The target was cell division protein ZapA from an unclassified Clostridium.

Target sequence: MAKQYIDVLIDGKVYSLGGSETEGYVQQIATYLNGKIFQLKAQPGFLKMPEDYQSIMTYLNLADDYFKEKESAKHLHPTKRAWKKRHTV

Starting nanobody, numbered sequentially rather than by an antibody scheme: EVQLVESGGGLVQAGGSLGLSCSASGLTFSDNHMGWYRQAPGKQREFVARITDDGKTYYADTVKGRFTISRDNAKNTVYLQMNSLKPEDTAVYYCSSIDRYAVEYWGQGTLVTVSS

The two are predicted to dock like this:
Amino acid sequence: MAKQYIDVLIDGKVYSLGGSETEGYVQQIATYLNGKIFQLKAQPGFLKMPEDYQSIMTYLNLADDYFKEKESAKHLHPTKRAWKKRHTV
Amino acid sequence: EVQLVESGGGLVQAGGSLGLSCSASGLTFSDNHMGWYRQAPGKQREFVARITDDGKTYYADTVKGRFTISRDNAKNTVYLQMNSLKPEDTAVYYCSSIDRYAVEYWGQGTLVTVSS
């Protein structure tokens, strides 16, 4: 059985990914990830690390982005929900 | 095709100066970090200097104050000015580039020999 594959370039390597997501979305994820790696590679100590530690640093930076965006979303949503809660009560 | 071509290597006496250049083609130079690495016989390749796409510079502690990296985006060229050279600076010097997709490119290297 042939799967539909999307080829992405991440950190200088091509990956063929099967799945249900659109190519546009998958390429957006790859672009974001490459941007983080690009910024990390500017720093003198990053490329000196063993490759597994370079990966961990990348994962930590992605997780940090996630938690910071999650905290920002709480500020956007709680005010609107609080207004609706007061209005209905 | 991406090509990085180093030039300016040679023999120089200790205390002297030497300027290296690296011409880049097949890439969008202004979007890339550019850098220099070196490898002495029997040693691992080591970081020397980097200049980011936006012009921030970094140096290895062993060359700080003696070497200066610069770039000319109009000429697609990165430079390494090496002053106060020591015998331990003897190495093959490699130009490096990192593009916005984090792809790393390397030149063929240029030999620098510093004699006593």

All structures and binding effects here come from computed models of the complex, and none was measured.

## Round 1: R50L + D53V + I98E

With R50L + D53V + I98E, contact with the target was predicted to weaken. In the starting binder, CDR2 residue R50 hydrogen-bonded to the backbone of ZapA K41 and rested on ZapA A42, while D53 met ZapA F38. In CDR3, I98 lay against ZapA K41. The mutant could not be placed reliably. Leucine cannot make arginine's side-chain hydrogen bond, but any of the three mutations could have been responsible.

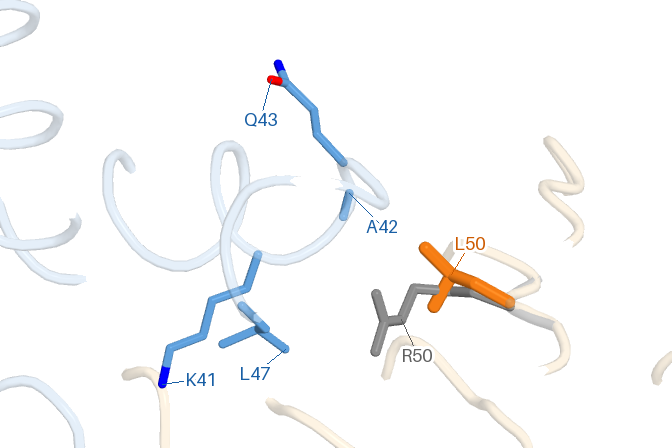
R50L overlaid on the baseline pose, with the old side chain gray, the new one orange, and target K41, A42, Q43 and L47 blue. In every panel, a dashed line is a polar contact in that particular model; a bond that most other predictions lack is treated as absent in the text.

## Round 2: D99M + R100P

The computed verdict on D99M + R100P was a loss. Both original CDR3 residues only grazed ZapA F38, with R100 also near ZapA N34 and G35, yet no dependable complex emerged without them. Proline restricts the backbone and may have distorted the loop.

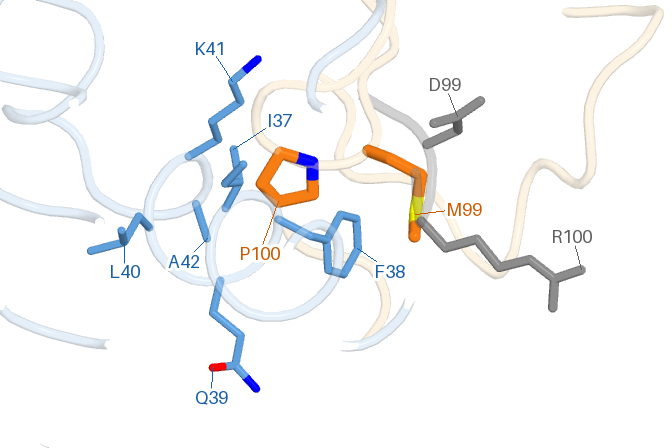
D99M + R100P superimposed on the baseline pose beside target I37 through A42.

## Round 3: Y58R + I98G

With Y58R + I98G applied, predicted binding was reduced. The ring of CDR2 residue Y58 had rested on ZapA P44, and I98 on ZapA K41. The mutant's position was uncertain. Aromatic rings pair well with proline, and glycine has no side chain to lay along a lysine, so both mutations plausibly removed nonpolar contact.

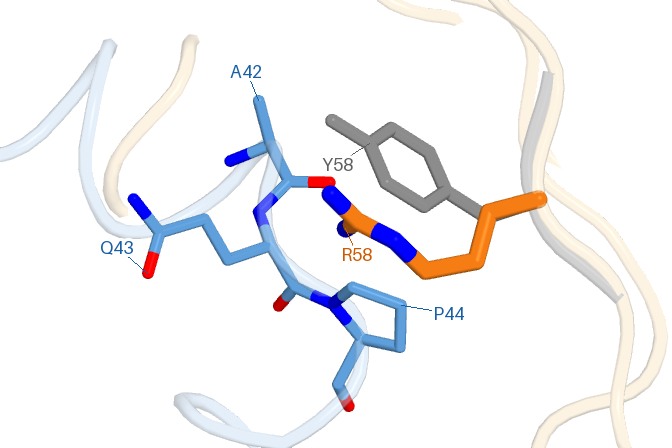
Y58R overlaid on the baseline pose near target A42, Q43 and P44.

## Round 4: D31E + Y58E

After D31E + Y58E, the complex was expected to form less readily. D31 in CDR1 had only brushed ZapA F38, whereas Y58 covered ZapA P44. No clear binding mode remained. Trading a ring for a carboxylate beside proline seems the likelier problem, though it was not tested alone.

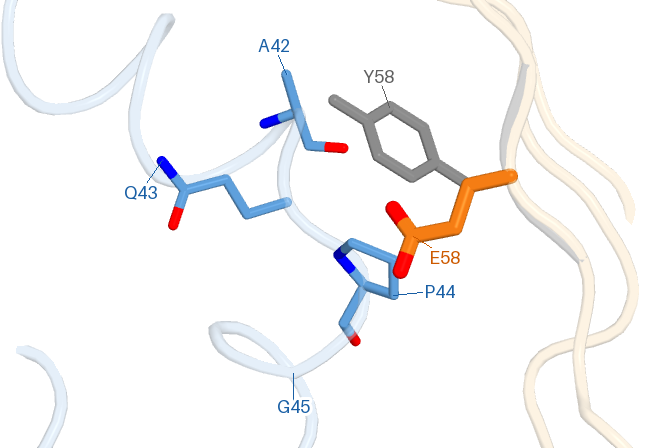
Y58E placed on the baseline pose beside target A42 through G45.

## Round 5: I98F + Y101F + A102R

Applying I98F + Y101F + A102R was predicted to loosen the interface. I98 had contacted ZapA K41, and Y101 the strand residue L9 of the target. A102 sat against ZapA I37 and K41, hydrogen-bonding to that lysine through its own backbone. The mutant had no convincing placement, perhaps because arginine was too large for the alanine's spot.

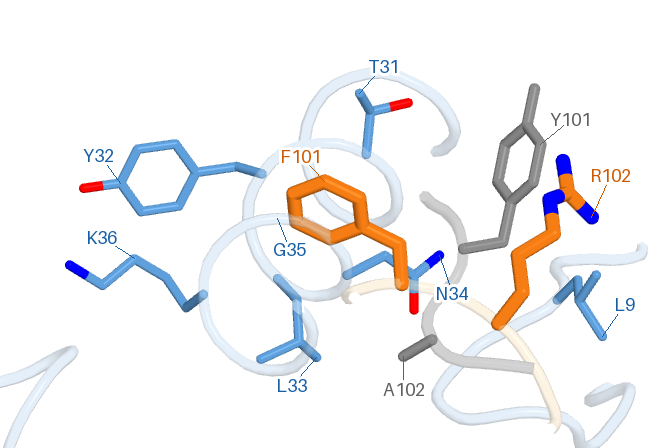
A102R and Y101F overlaid on the baseline pose, with target L9 and T31 through K36.

## Round 6: R50D + Y58I

R50D + Y58I came out as a predicted loss, and the models left its orientation unresolved. Aspartate cannot donate the hydrogen bond that R50 gave the backbone of ZapA K41, and isoleucine lacks the flat face that Y58 offered ZapA P44. Either could have mattered.

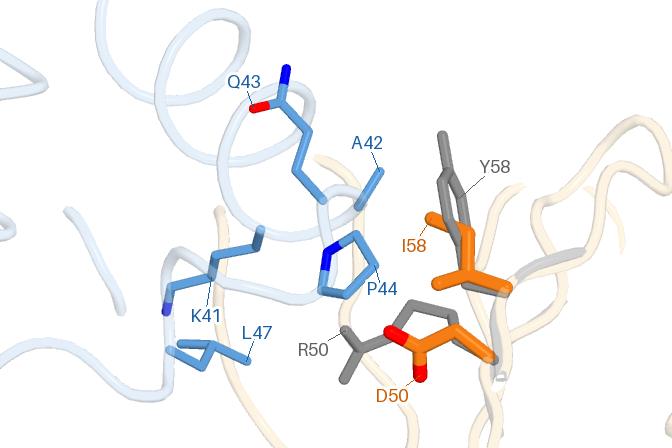
R50D + Y58I on the baseline pose near target K41 through P44 and L47.

## Round 7: Y58L + Y101M

With Y58L + Y101M in place, modelled binding declined. The tyrosines had touched ZapA P44 and L9, respectively, and no trustworthy contacts could be assigned to their replacements. Both new residues were hydrophobic, which suggests that greasiness alone was not enough at one or both sites.

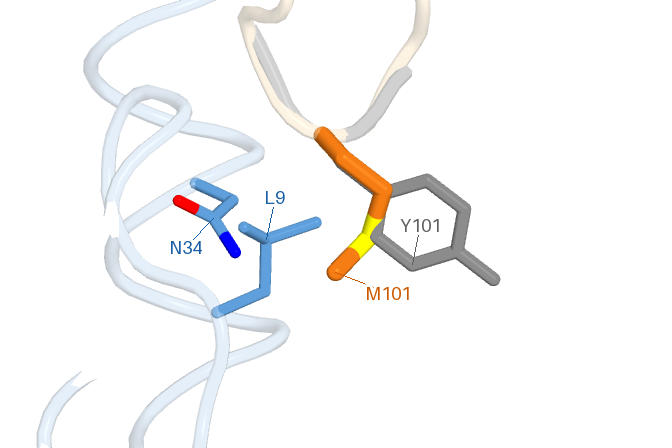
Y101M beside target L9 and N34.

## Round 8: R50F + T52F + D53K

Upon R50F + T52F + D53K, the complex was predicted to assemble less easily. R50 had engaged ZapA K41 and A42, T52 skimmed that same alanine, and D53 met ZapA F38. The mutant found no reliable seat, and two new rings may have crowded CDR2. The starting design remained the baseline.

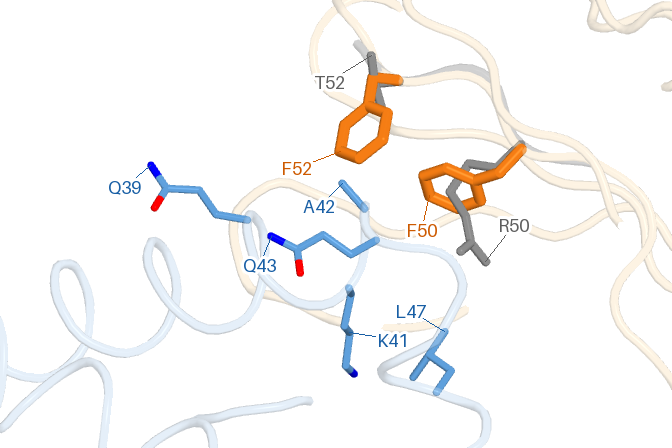
R50F and T52F superimposed on the baseline pose near target Q39, K41, A42 and Q43.

## Round 9: T52A + D53Y + V103R

With T52A + D53Y + V103R, contact with the target was predicted to strengthen greatly. A52, like the threonine, hardly reached ZapA A42. Y53 kept the contact with ZapA F38 but offered an aromatic ring, probably a better partner for phenylalanine than a carboxylate. R103 lay against ZapA L9 and G12, which valine had only brushed, and Y58 gained contact with ZapA A42. The credit could not be divided, and all three mutations entered the baseline.

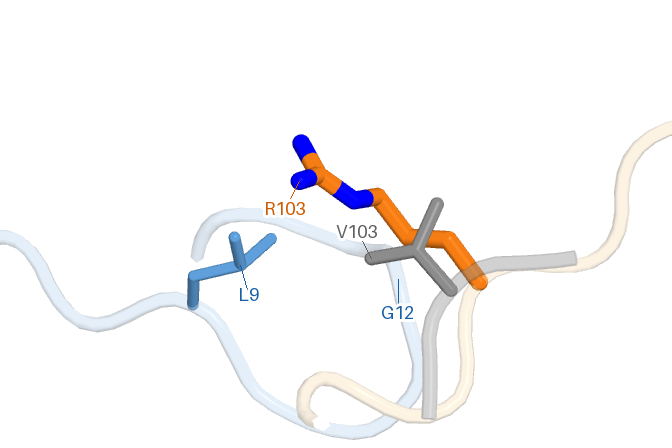
V103R beside target L9 and G12.

## Round 10: I98Y + Y101F

The computed verdict on I98Y + Y101F was a large loss. In the new baseline, I98 touched ZapA K41, while Y101 touched ZapA L9 and shared a backbone hydrogen bond with ZapA G12. The mutant could not be positioned with confidence. A ring at 98 may have fitted poorly, though the missing hydroxyl at 101 could not be ruled out.

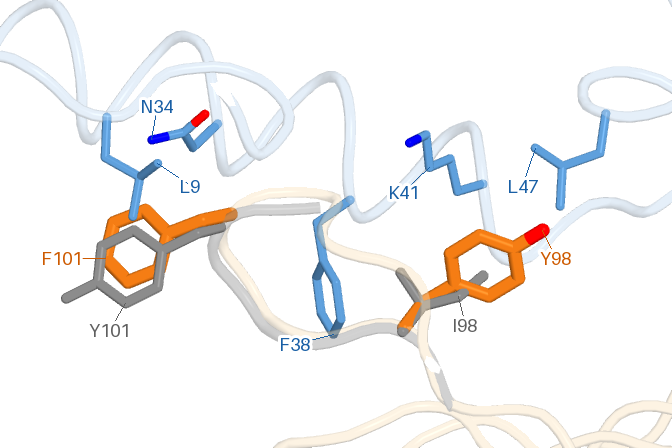
I98Y + Y101F overlaid on the baseline pose near target L9, N34, F38 and K41.

## Round 11: Y101T + R103T

With Y101T + R103T applied, predicted binding was enhanced. T101 kept the contact with ZapA L9 and the backbone bond to ZapA G12, and added a backbone bond to ZapA D11. T103 stayed on ZapA G12 but gave up the target's L9. Threonine favors extended backbones, which may have helped CDR3 line up with this target loop. Both mutations were carried into the baseline.

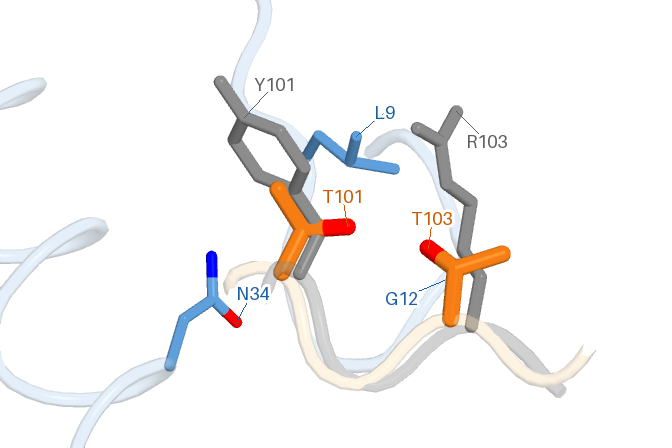
Y101T + R103T with target L9, G12 and N34.

## Round 12: N32Q + Y58R

After N32Q + Y58R, the complex was expected to form much less readily. N32 in CDR1 had no consistent target contact, but Y58 by now spanned ZapA A42, Q43 and P44. As in round 3, a variant carrying Y58R gave no dependable arrangement, which pointed to the lost ring without isolating it.

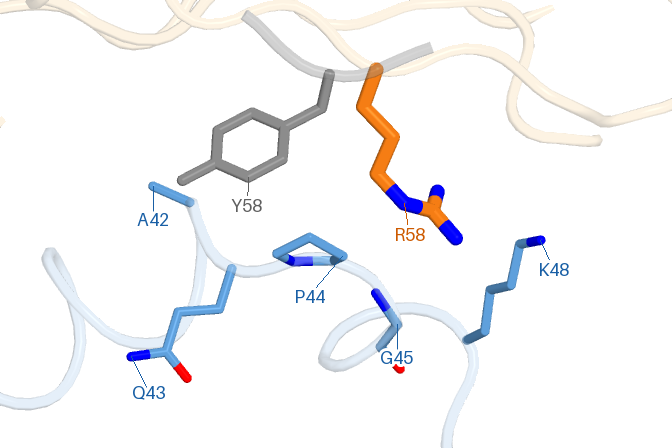
Y58R near target A42 through G45 and K48.

## Round 13: Y53D + D99E + R100K

Applying Y53D + D99E + R100K was predicted to weaken the interaction. Positions 53 and 100 still pressed on ZapA F38, and 99 still grazed it. R50 recovered its bond to the backbone of ZapA K41, absent from the baseline, and I98 picked up ZapA F38, but T101 lost its bond to ZapA D11. That loss, or the removal of the ring at 53, may have outweighed the additions.

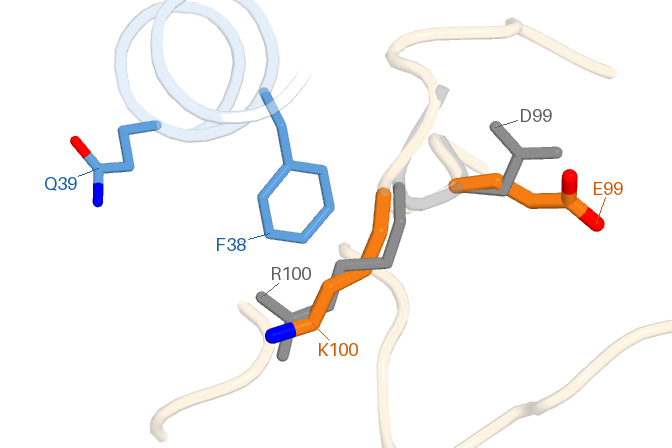
D99E and R100K beside target F38 and Q39.

## Round 14: T101L + T103L

T101L + T103L came out as a large predicted loss. L101 still touched ZapA L9 and L103 still touched ZapA G12, but the backbone bonds from 101 to ZapA D11 and G12 were gone. Backbone pairing thus seemed to matter more here than added hydrophobic bulk.

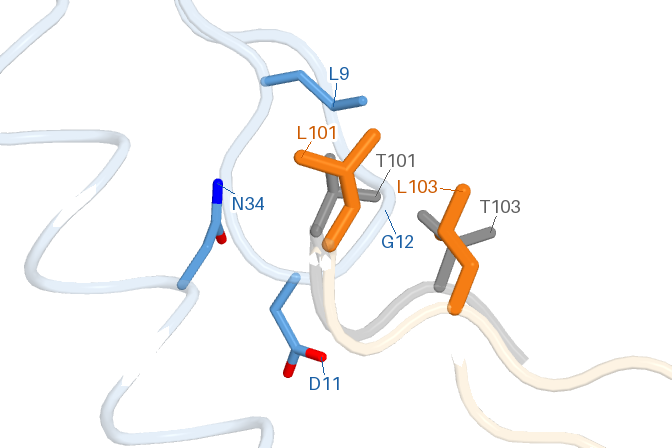
T101L + T103L with target L9, D11, G12 and N34.

## Round 15: R50W + T101H

With R50W + T101H in place, modelled binding fell sharply. R50 had rested on ZapA A42, and T101 had engaged ZapA L9, D11 and G12. The rigid rings may have fitted poorly, but the mutant's placement was too uncertain for contacts to explain the result.

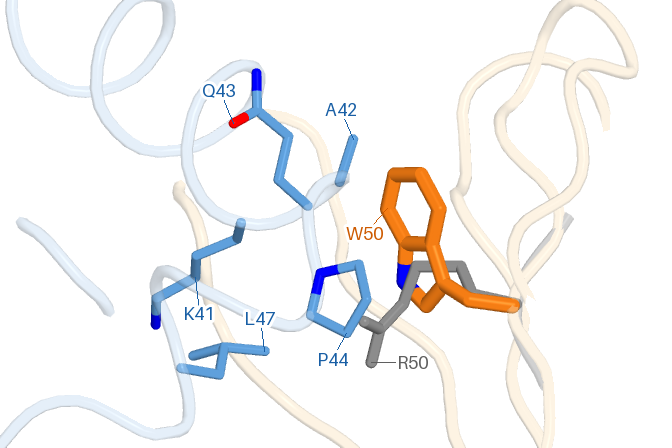
R50W overlaid on the baseline pose near target K41 through P44 and L47.

## Round 16: D31S + A52R + T101S

Upon D31S + A52R + T101S, the complex was predicted to form less readily. S31 stayed at the fringe of ZapA F38, R52 made fuller contact with ZapA A42, and E104 gained packing against ZapA K41. S101 retained ZapA L9 and the bond to ZapA D11 but lost the one to ZapA G12. Without threonine's methyl branch, serine may have held the loop less firmly.

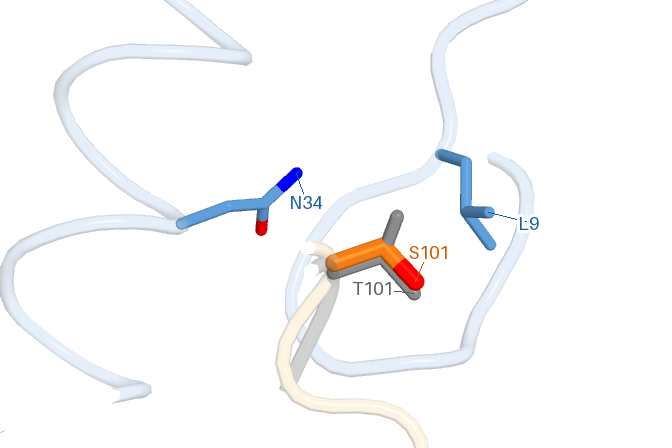
T101S beside target L9 and N34.

## The resulting design

The best design came from round 11 and carried T52A + D53Y + Y101T + V103T relative to the start. Its predicted binding was far better than the starting nanobody's, with moderate confidence in the modelled interface.

Final sequence: EVQLVESGGGLVQAGGSLGLSCSASGLTFSDNHMGWYRQAPGKQREFVARIAYDGKTYYADTVKGRFTISRDNAKNTVYLQMNSLKPEDTAVYYCSSIDRTATEYWGQGTLVTVSS

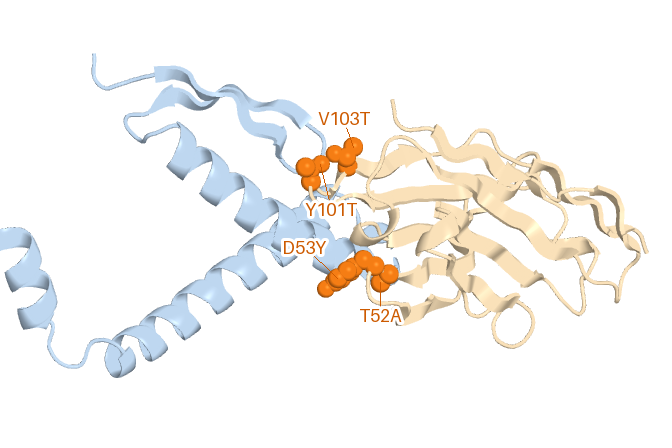
The final complex, with ZapA pale blue, the binder pale orange and the side chains changed from the start as orange spheres.

The predictions favored a binder whose CDR3 backbone pairs with ZapA D11 and G12 while touching ZapA L9. Compact threonines at binder positions 101 and 103 served best. On the target helix, F38 was met by binder Y53, R100 and H33, the last also hydrogen-bonding to its backbone. ZapA K41 was held by the binder's aliphatic I98, small A102 and a salt bridge from acidic E104. Binder R50 lay on ZapA A42, and the binder's aromatic F47 and Y58 covered ZapA P44.

The models therefore favored keeping rings at 53 and 58, arginine at 50 and isoleucine at 98. They disfavored variants with proline at 100, arginine at 102 or leucines at 101 and 103, and those that gained side-chain contact while losing a backbone bond at 101. Since every round combined mutations, each single-position preference remains an inference.